# Interface edits to a minibinder against a DsrE family protein

The target was a DsrE family protein from the FCB group.

Target sequence: MNQDNKLAIVWTSADKEVAEKMVFMYAYNAAKFEWWDEINFIIWGPSSKLLSEDTDLQDYIKKMKEVGINIYACKACADMYKVSDKLSEIGIEVKYMGKPLTQYLQEDNKVITF

Starting binder sequence: NNMSPEEFRAMLRAMTNKQLKRLLMRMLAEINAAGKPTRQQIDQFGDVNKQLFGQLDRDEERRRLGLPPSSHDQ

This is the structural model for those sequences.
């Protein structure tokens, strides 16, 4: 029974310091040390543009995928910033996230937003 | 709150893994409730991340090598 040990991280900030010092470092290490049974990492809003432009963050995302974090980019946001193809090229699943996020909030994830 | 960055990091170095994890989770909850972190919160959260996960990495290596647990390891 591990439904309550799931984390959803909604990353919205375009501040690279927030990404590196807070969001990515926590997510990567919490996954590595198995603090959560499942981590869902949602790229939502202006973070989509930041990620598409920053190779350091793209490299970090690769490490996060390697430790088992599920990473999604919101398609509506990625299309708005015209970065859907770029995010797909770096290996991020781009899909509509409104219903999944609602489900995380209502049912089975602890949810934090950055 | 009024600690210099060096004083804050010194305090972290004296904490066990359990104490650091508790602090990290408290800071996370405070930041999430407030919406956007201040610059100080970003830096302090980063310091706690680095200290805790650095200690956990070292403790894991000690266990792999068959060494006794450190004073930080709970």
């Amino acid at each position: 029974m591990n439904q309550d040990n799931k984390l959803a991280i909604v990353w919205t900030s375009a501040d690279k310091e927030v990404a590196e010092k807070m969001v990515f470092m926590y997510a990567y290490n919490a996954a590595k040390f198995e603090w959560w049974d499942e981590i869902n990492f949602i790229i939502w809003g202006p973070s989509s543009k930041l990620l598409s432009e920053d190779t350091d963050l793209q490299d970090y995302i690769k490490k996060m995928k390697e430790v088992g974090i599920n990473i999604y980019a919101c398609k509506a946001c990625a299309d708005m910033y015209k970065v859907s193809d770029k995010l797909s090229e770096i290996g991020i699943e781009v899909k509509y996230m409104g219903k999944p996020l609602t489900q995380y909030l209502q049912e089975d994830n602890k949810v934090i937003t950055f | 709150n009024n600690m210099s960055p060096e004083e804050f990091r010194a305090m972290l170095r004296a904490m066990t893994n359990k104490q650091l994890k508790r602090l990290l989770m408290r800071m996370l909850a405070e930041i999430n409730a407030a919406g956007k972190p201040t610059r100080q919160q970003i830096d302090q959260f980063g310091d706690v991340n680095k200290q805790l996960f650095g200690q956990l990495d070292r403790d894991e290596e000690r266990r792999r090598l068959g060494l006794p647990p450190s004073s930080h390891d709970q």

All structures and outcomes described here were predicted computationally, and none was tested by experiment.

## Trial 1: N32D

Binder N32, in helix 2, lay against target I112 and hydrogen-bonded to the backbone of target T113. N32D came out behind the starting design in the prediction, so the start remained the reference. The aspartate still touched I112 but lost the hydrogen bond, probably because it lacks asparagine's donor group.

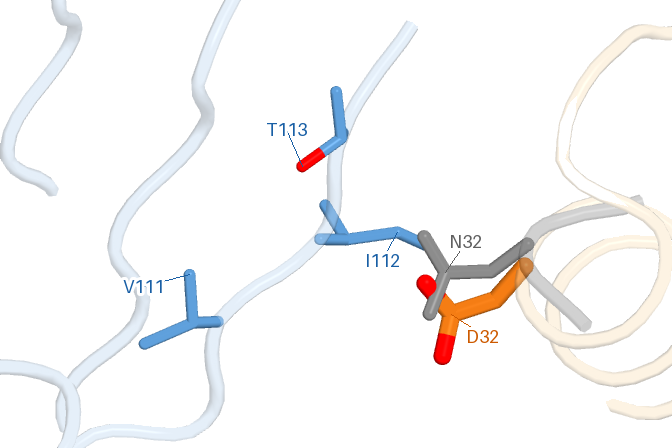
N32D beside target V111, I112 and T113, with the old side chain gray, the new one orange and target residues blue. The close-ups each come from a single predicted structure, whose polar contacts are dashed; some don't hold up in repeat predictions, and the text doesn't count them.

## Trial 2: R39Y, I42F, L52V, F53N

In binder helix 3, R39 formed a salt bridge with target D15, and I42 nestled among target E17, V18, K21 and M22. Binder L52 and F53 shared target W35, with F53 also reaching target N29 and F33. Replacing all four put the variant far behind. It could not be placed reliably on the target, leaving the responsible edit unknown.

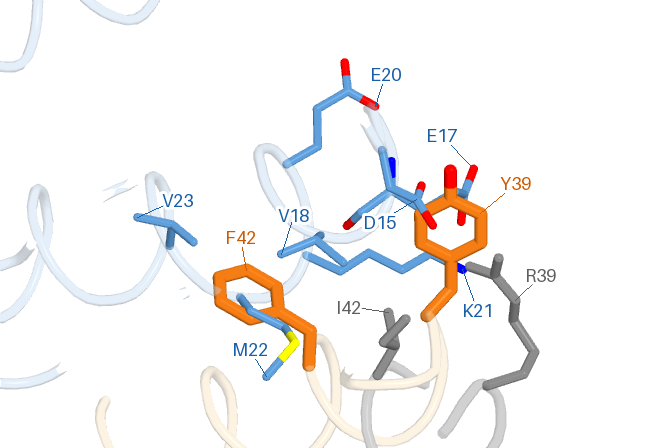
I42F and R39Y, laid onto the reference pose, near target D15, E17, V18, K21 and M22.

## Trial 3: N32H, F45V, F53M

Before these edits, binder N32 contacted target I112 and T113, F45 touched target M22, and F53 met target N29, F33 and W35. The combination came out ahead in the prediction and became the reference.

H32 kept the backbone hydrogen bond and also rested against T113. V45 still touched M22, while M53 retained only N29. Elsewhere, binder I31 reached target F114, and binder N49 gained a hydrogen bond to the target M22 backbone. These gains may have outweighed the lost aromatic contacts.

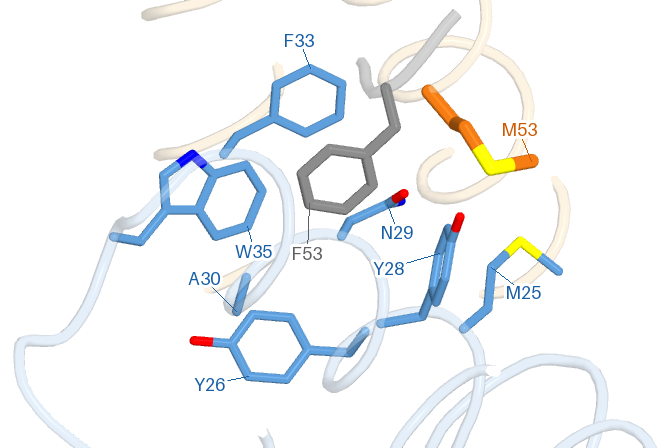
F53M near target N29, F33 and W35.

## Trial 4: K21R, L28I, I42V, D43I

Binder K21 leaned on target W35, and L28 on target Y26 and F114. Binder I42 occupied the patch around target V18, while D43 paired with target K21 close to the like-charged E17. With all four edited, the design fell far behind. No dependable pose emerged, so contacts could not explain the drop.

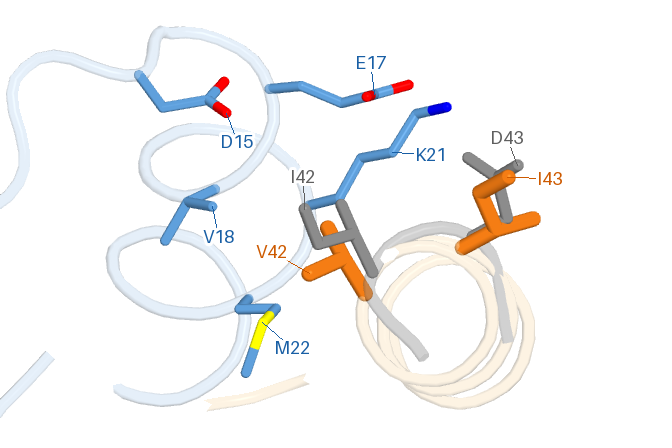
I42V and D43I near target E17, V18, K21 and M22.

## Trial 5: M25F, I42M, D43N

These edits replaced binder M25, which touched target Y26, along with I42 beside target V18 and M22 and D43 opposite target K21. The prediction left the variant far behind, with its placement uncertain. Like trial 4, it changed both I42 and D43, which suggested that this pair mattered without isolating either residue.

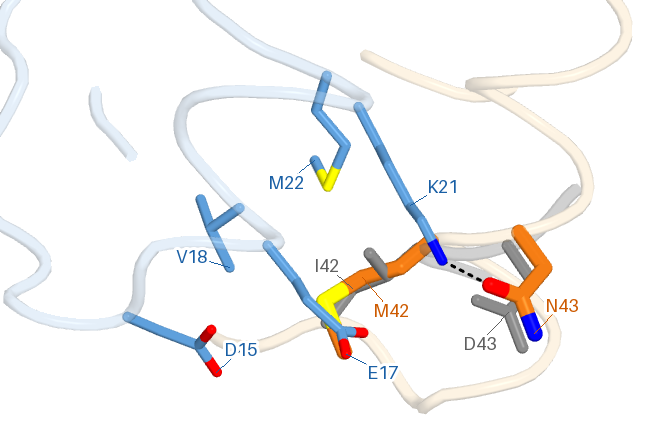
I42M and D43N beside target E17, V18, K21 and M22.

## Trial 6: P37W, L52M, L56E

Binder P37, in the loop before helix 3, touched target M22, while L52 and L56 covered target W35 and F33, respectively. The edited design trailed far behind and had no trustworthy pose. A bulky ring in the loop or a charge beside F33 could have been responsible.

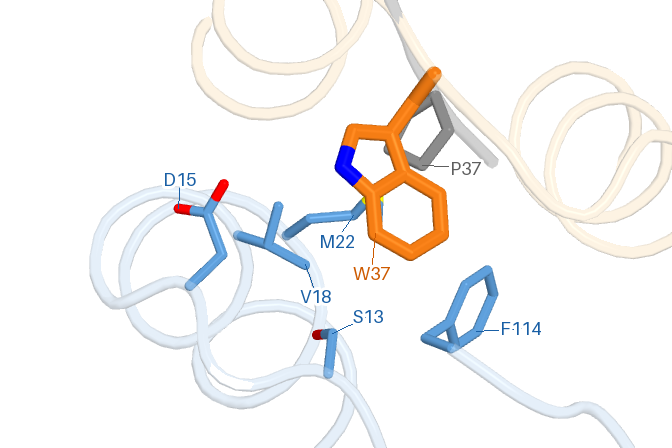
P37W near target V18, M22 and F114.

## Trial 7: K21R

Binder K21, in helix 2, rested against target W35. K21R came out about level with the reference and was not kept. Arginine preserved the contact, presumably because either long, positive side chain can lie along an indole ring.

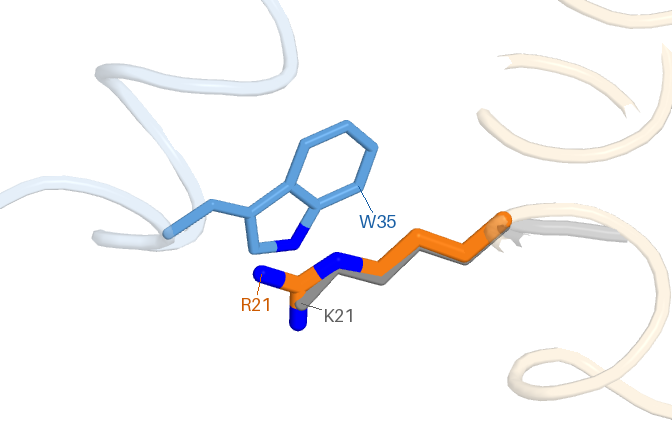
Binder K21R beside target W35.

## Trial 8: L24M, D43L, L56P

Binder L24 touched target Y26, D43 formed a salt bridge with target K21, and L56 met target F33. Together the edits landed far behind in the prediction, without a well-defined pose. Proline may have distorted helix 3, and leucine could not supply the salt bridge, but neither effect was tested alone.

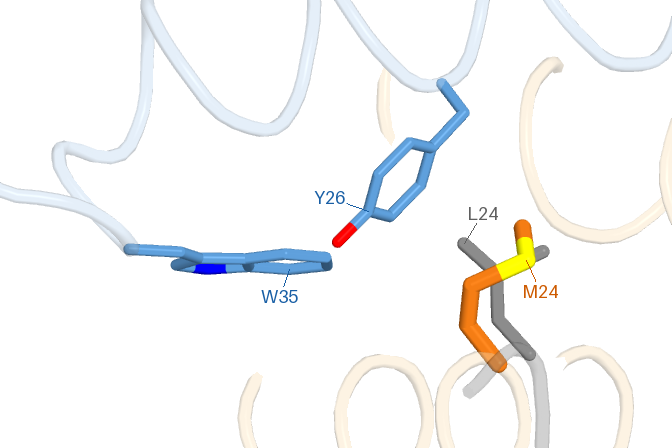
L24M near target Y26 and W35.

## Trial 9: M53F

M53F restored the original residue at a binder position where methionine touched only target N29. It came out ahead and was carried forward. The ring contacted target Y26, N29, F33 and W35, suggesting that this aromatic patch preferred a broad, flat partner. Trial 3 had apparently advanced despite F53M.

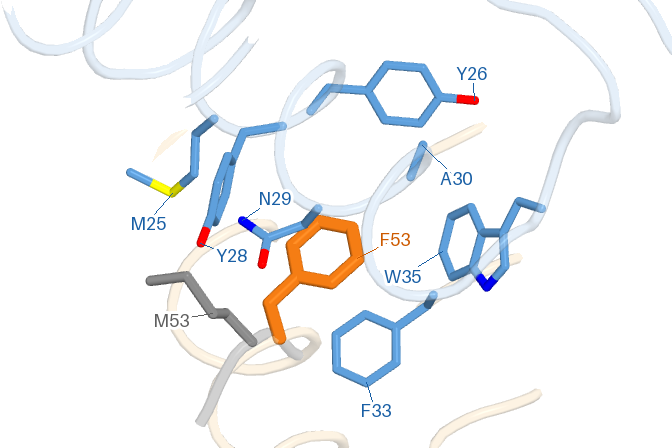
M53F among target Y26, N29, F33 and W35.

## Trial 10: V45F

V45F returned another helix 3 position to its starting residue, replacing a valine that touched target M22. This reversion finished far behind the reference. F45 still met M22, but binder I31 lost target F114, and binder H32 lost both its packing and its hydrogen bond with target T113. The larger ring may have shifted helix 2 in this particular sequence context.

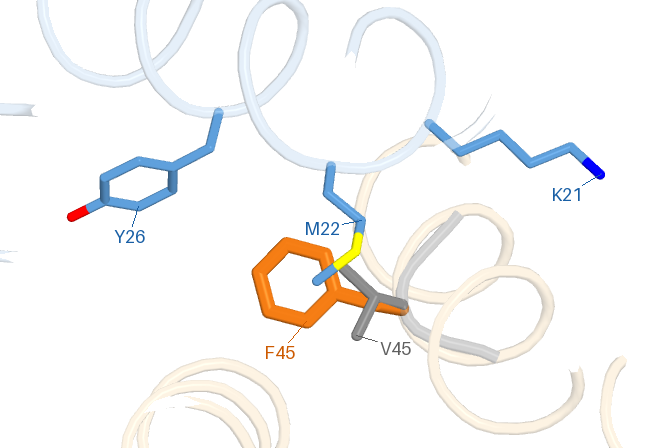
V45F beside target K21, M22 and Y26.

## Trial 11: H32Q, V45F, N49Q, E60R

Binder H32 engaged target I112 and T113, and V45 touched target M22. Binder N49 hydrogen-bonded to the backbone of target K21 and M22 and lay against target M25, while E60 only grazed target F33. The four edits came out ahead in the prediction and formed the new reference.

Q32 held I112 and the T113 hydrogen bond, and F45 touched M22. Q49 kept asparagine's contacts and added packing and a backbone hydrogen bond with target Y26. R60 lay against F33, although near the like-charged target K32. Binder L28 traded target Y26 for I112, and binder I31 lost target F114.

Glutamine's longer reach at 49 may have helped, and its flexibility at 32 may have accommodated F45, which had been costly in trial 10. No single edit could be credited.

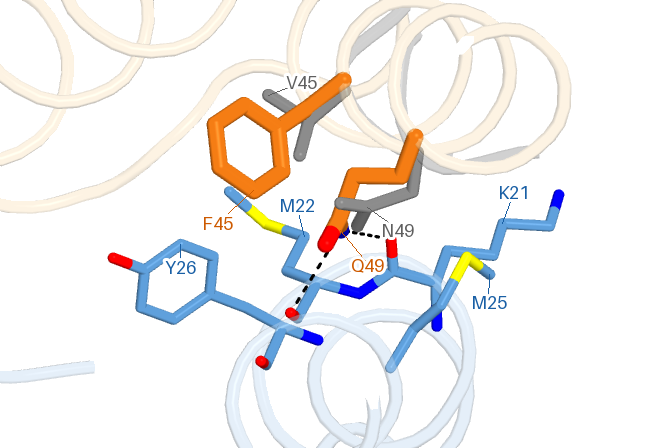
N49Q and V45F near target K21, M22, M25 and Y26.

## Trial 12: L28V, R39Y, F45V, F53H

Binder L28 touched target I112 and F114, and R39 now paired with target E17. Binder F45 met target M22, and F53 met target N29, F33 and W35. Editing all four sent the design far behind. Its pose was unresolved, though smaller hydrophobic side chains and a lost charge were plausible causes.

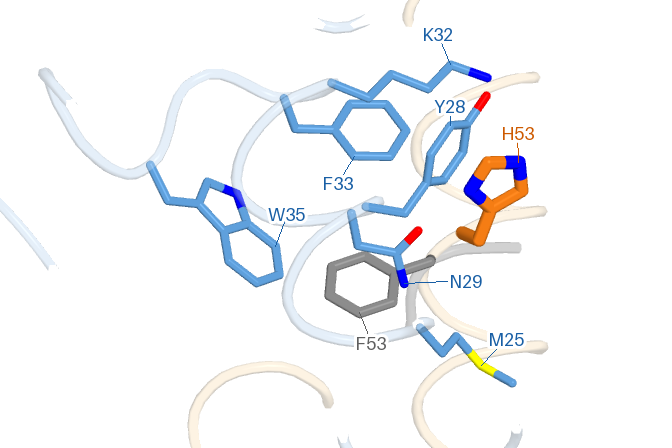
F53H near target N29, F33 and W35.

## Trial 13: Q49W

Binder Q49 hydrogen-bonded to the backbone of target K21, M22 and Y26 and lay against target M25 and Y26. Q49W alone came out far behind in the prediction. Tryptophan kept only the K21 bond and the M25 contact, probably because a rigid indole could not reproduce the bonding of a slender amide.

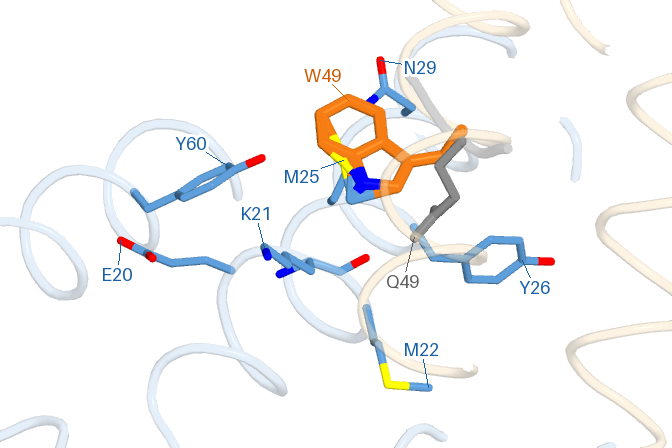
Q49W beside target K21, M22, M25 and Y26.

## Trial 14: L24F, L52E, L56V

The binder leucines at 24, 52 and 56 contacted target Y26, W35 and F33, respectively. Their replacement left the variant far behind. F24 and V56 kept their partners, but E52 hardly reached W35, and binder K21 lost that residue too. Putting a carboxylate beside the indole was a likely cost, though not an isolated one.

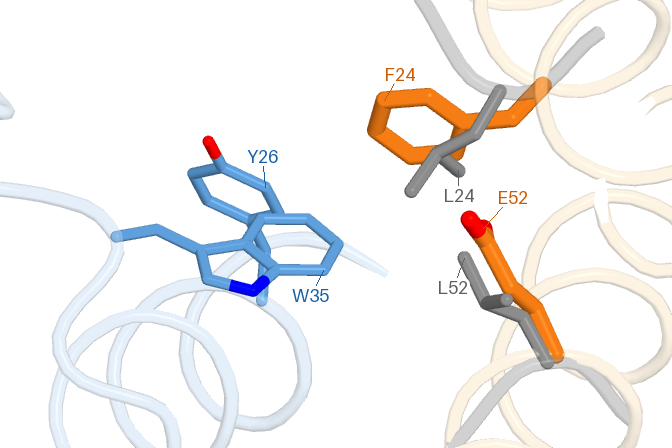
L24F and L52E near target Y26 and W35.

## Trial 15: K21R

K21R was tried on the updated reference, where binder K21 still lay against target W35. The prediction was essentially a tie, and lysine stayed. Arginine again made the same contact and seemed to add nothing.

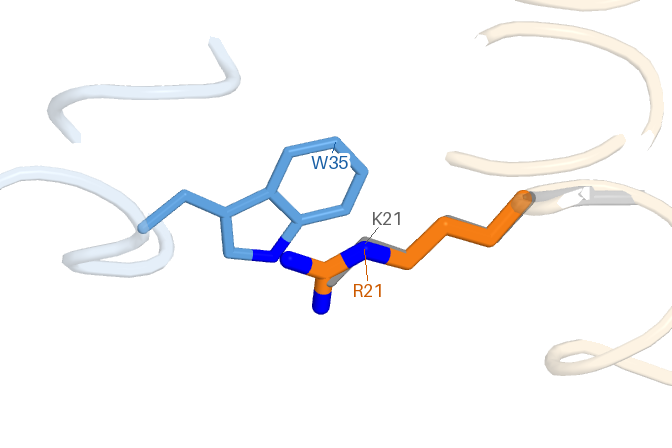
Binder K21R next to target W35.

## Trial 16: D43N, F53P, R60L

Binder D43 paired with target K21, F53 spanned target N29, F33 and W35, and R60 touched target F33. This set of edits ended far behind. N43 made a hydrogen bond in place of the salt bridge, P53 merely brushed F33, and L60 met target K32.

Binder Q49 lost its bond to target M22, although binder L24 gained target W35 and F45 gained target Y26. Exchanging an aromatic ring for a helix-disrupting proline probably contributed to the drop.

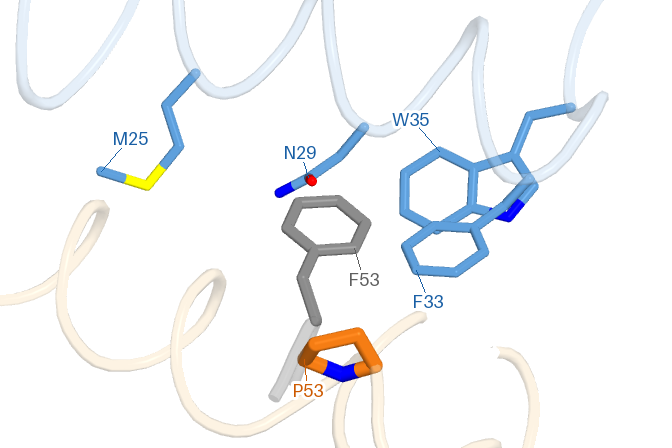
F53P near target N29, F33 and W35.

## Trial 17: F45M, L56P, D57A, R60I

Binder F45 touched target M22, L56 and R60 flanked target F33, and D57 formed a salt bridge with target K32. The prediction placed the edited design far behind. M45 retained M22, but positions 56, 57 and 60 made no lasting target contact, suggesting that this end of helix 3 had disengaged.

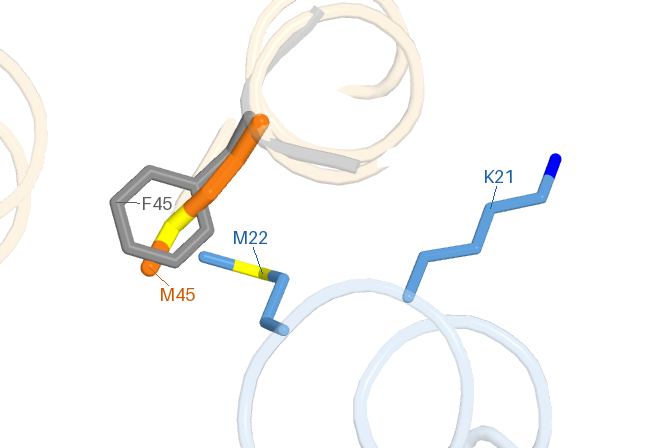
F45M beside target K21 and M22.

## Trial 18: I31M, F53V, R60Y

Binder I31 contacted target M22, F53 covered target N29, F33 and W35, and R60 leaned on target F33. The variant came out far behind the reference. M31 kept M22, but V53 no longer reached W35 and Y60 found no stable partner.

Binder Q49 also lost its bond to target M22. New contacts from binder L24 to target W35, and from binder L28 and F45 to target Y26, apparently did not compensate.

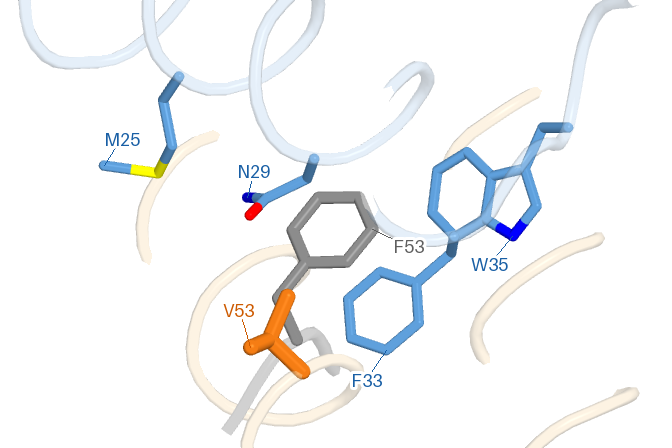
F53V near target N29, F33 and W35.

## Trial 19: K21F, Q49L, L56M, R60W

Binder K21 touched target W35, Q49 bonded to the target's helical backbone, and L56 and R60 met target F33. These edits fell far behind in the prediction. F21 kept W35 and M56 touched both F33 and W35, but W60 had no persistent contact. L49 lay against target M22, M25 and Y26 without hydrogen bonds, consistent with the need for an amide suggested by trial 13.

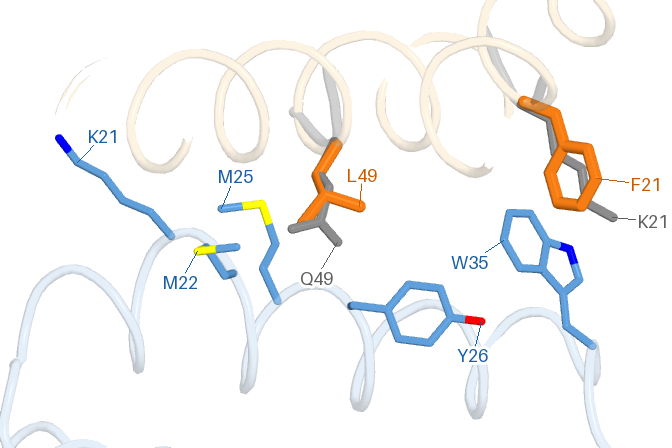
Binder Q49L and K21F near target K21, M22, M25, Y26 and W35.

## The final design: N32Q, N49Q, E60R

The design from trial 11 was the best overall and came out far ahead of the start, with a confidently predicted interface. Because F45 and F53 had been restored, its net edits were N32Q, N49Q and E60R.

Final binder sequence: NNMSPEEFRAMLRAMTNKQLKRLLMRMLAEIQAAGKPTRQQIDQFGDVQKQLFGQLDRDRERRRLGLPPSSHDQ

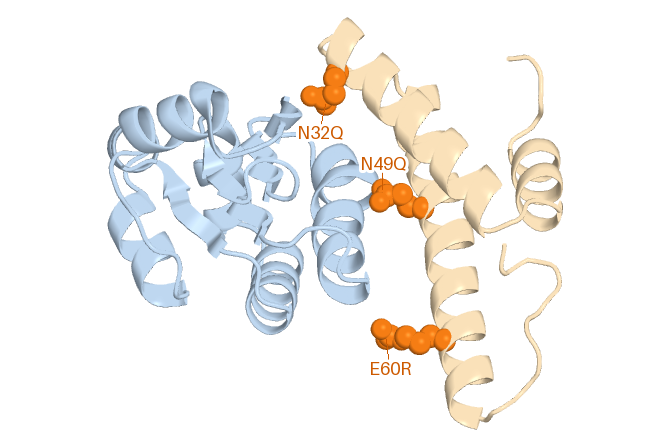
The final complex, with the target pale blue, the binder pale orange and side chains that differ from the start as orange spheres.

## What the predictions favored

The clearest preferences were phenylalanine at binder position 53, against target N29, F33 and W35, and an amide at 49 that bonded to the target backbone, with glutamine reaching K21, M22 and Y26. Binder position 32 favored a hydrogen-bond donor facing target T113. At binder position 45, the better hydrophobic partner for target M22 depended on context: valine suited the H32 design, while phenylalanine was accommodated alongside Q32, Q49 and R60.

Evidence for the remaining contacts was weaker because it came mostly from combined edits. It favored keeping binder L24, L28, I31, P37, I42, L52 and L56 as a nonpolar face, with R39, D43 and D57 opposite target E17, K21 and K32, respectively. Binder position 21 accepted lysine or arginine.

The predictions disfavored aspartate at binder position 32 and tryptophan at 49. They also went against combinations that put proline in helix 3, removed the charge at 43, or placed acidic side chains against target F33 and W35.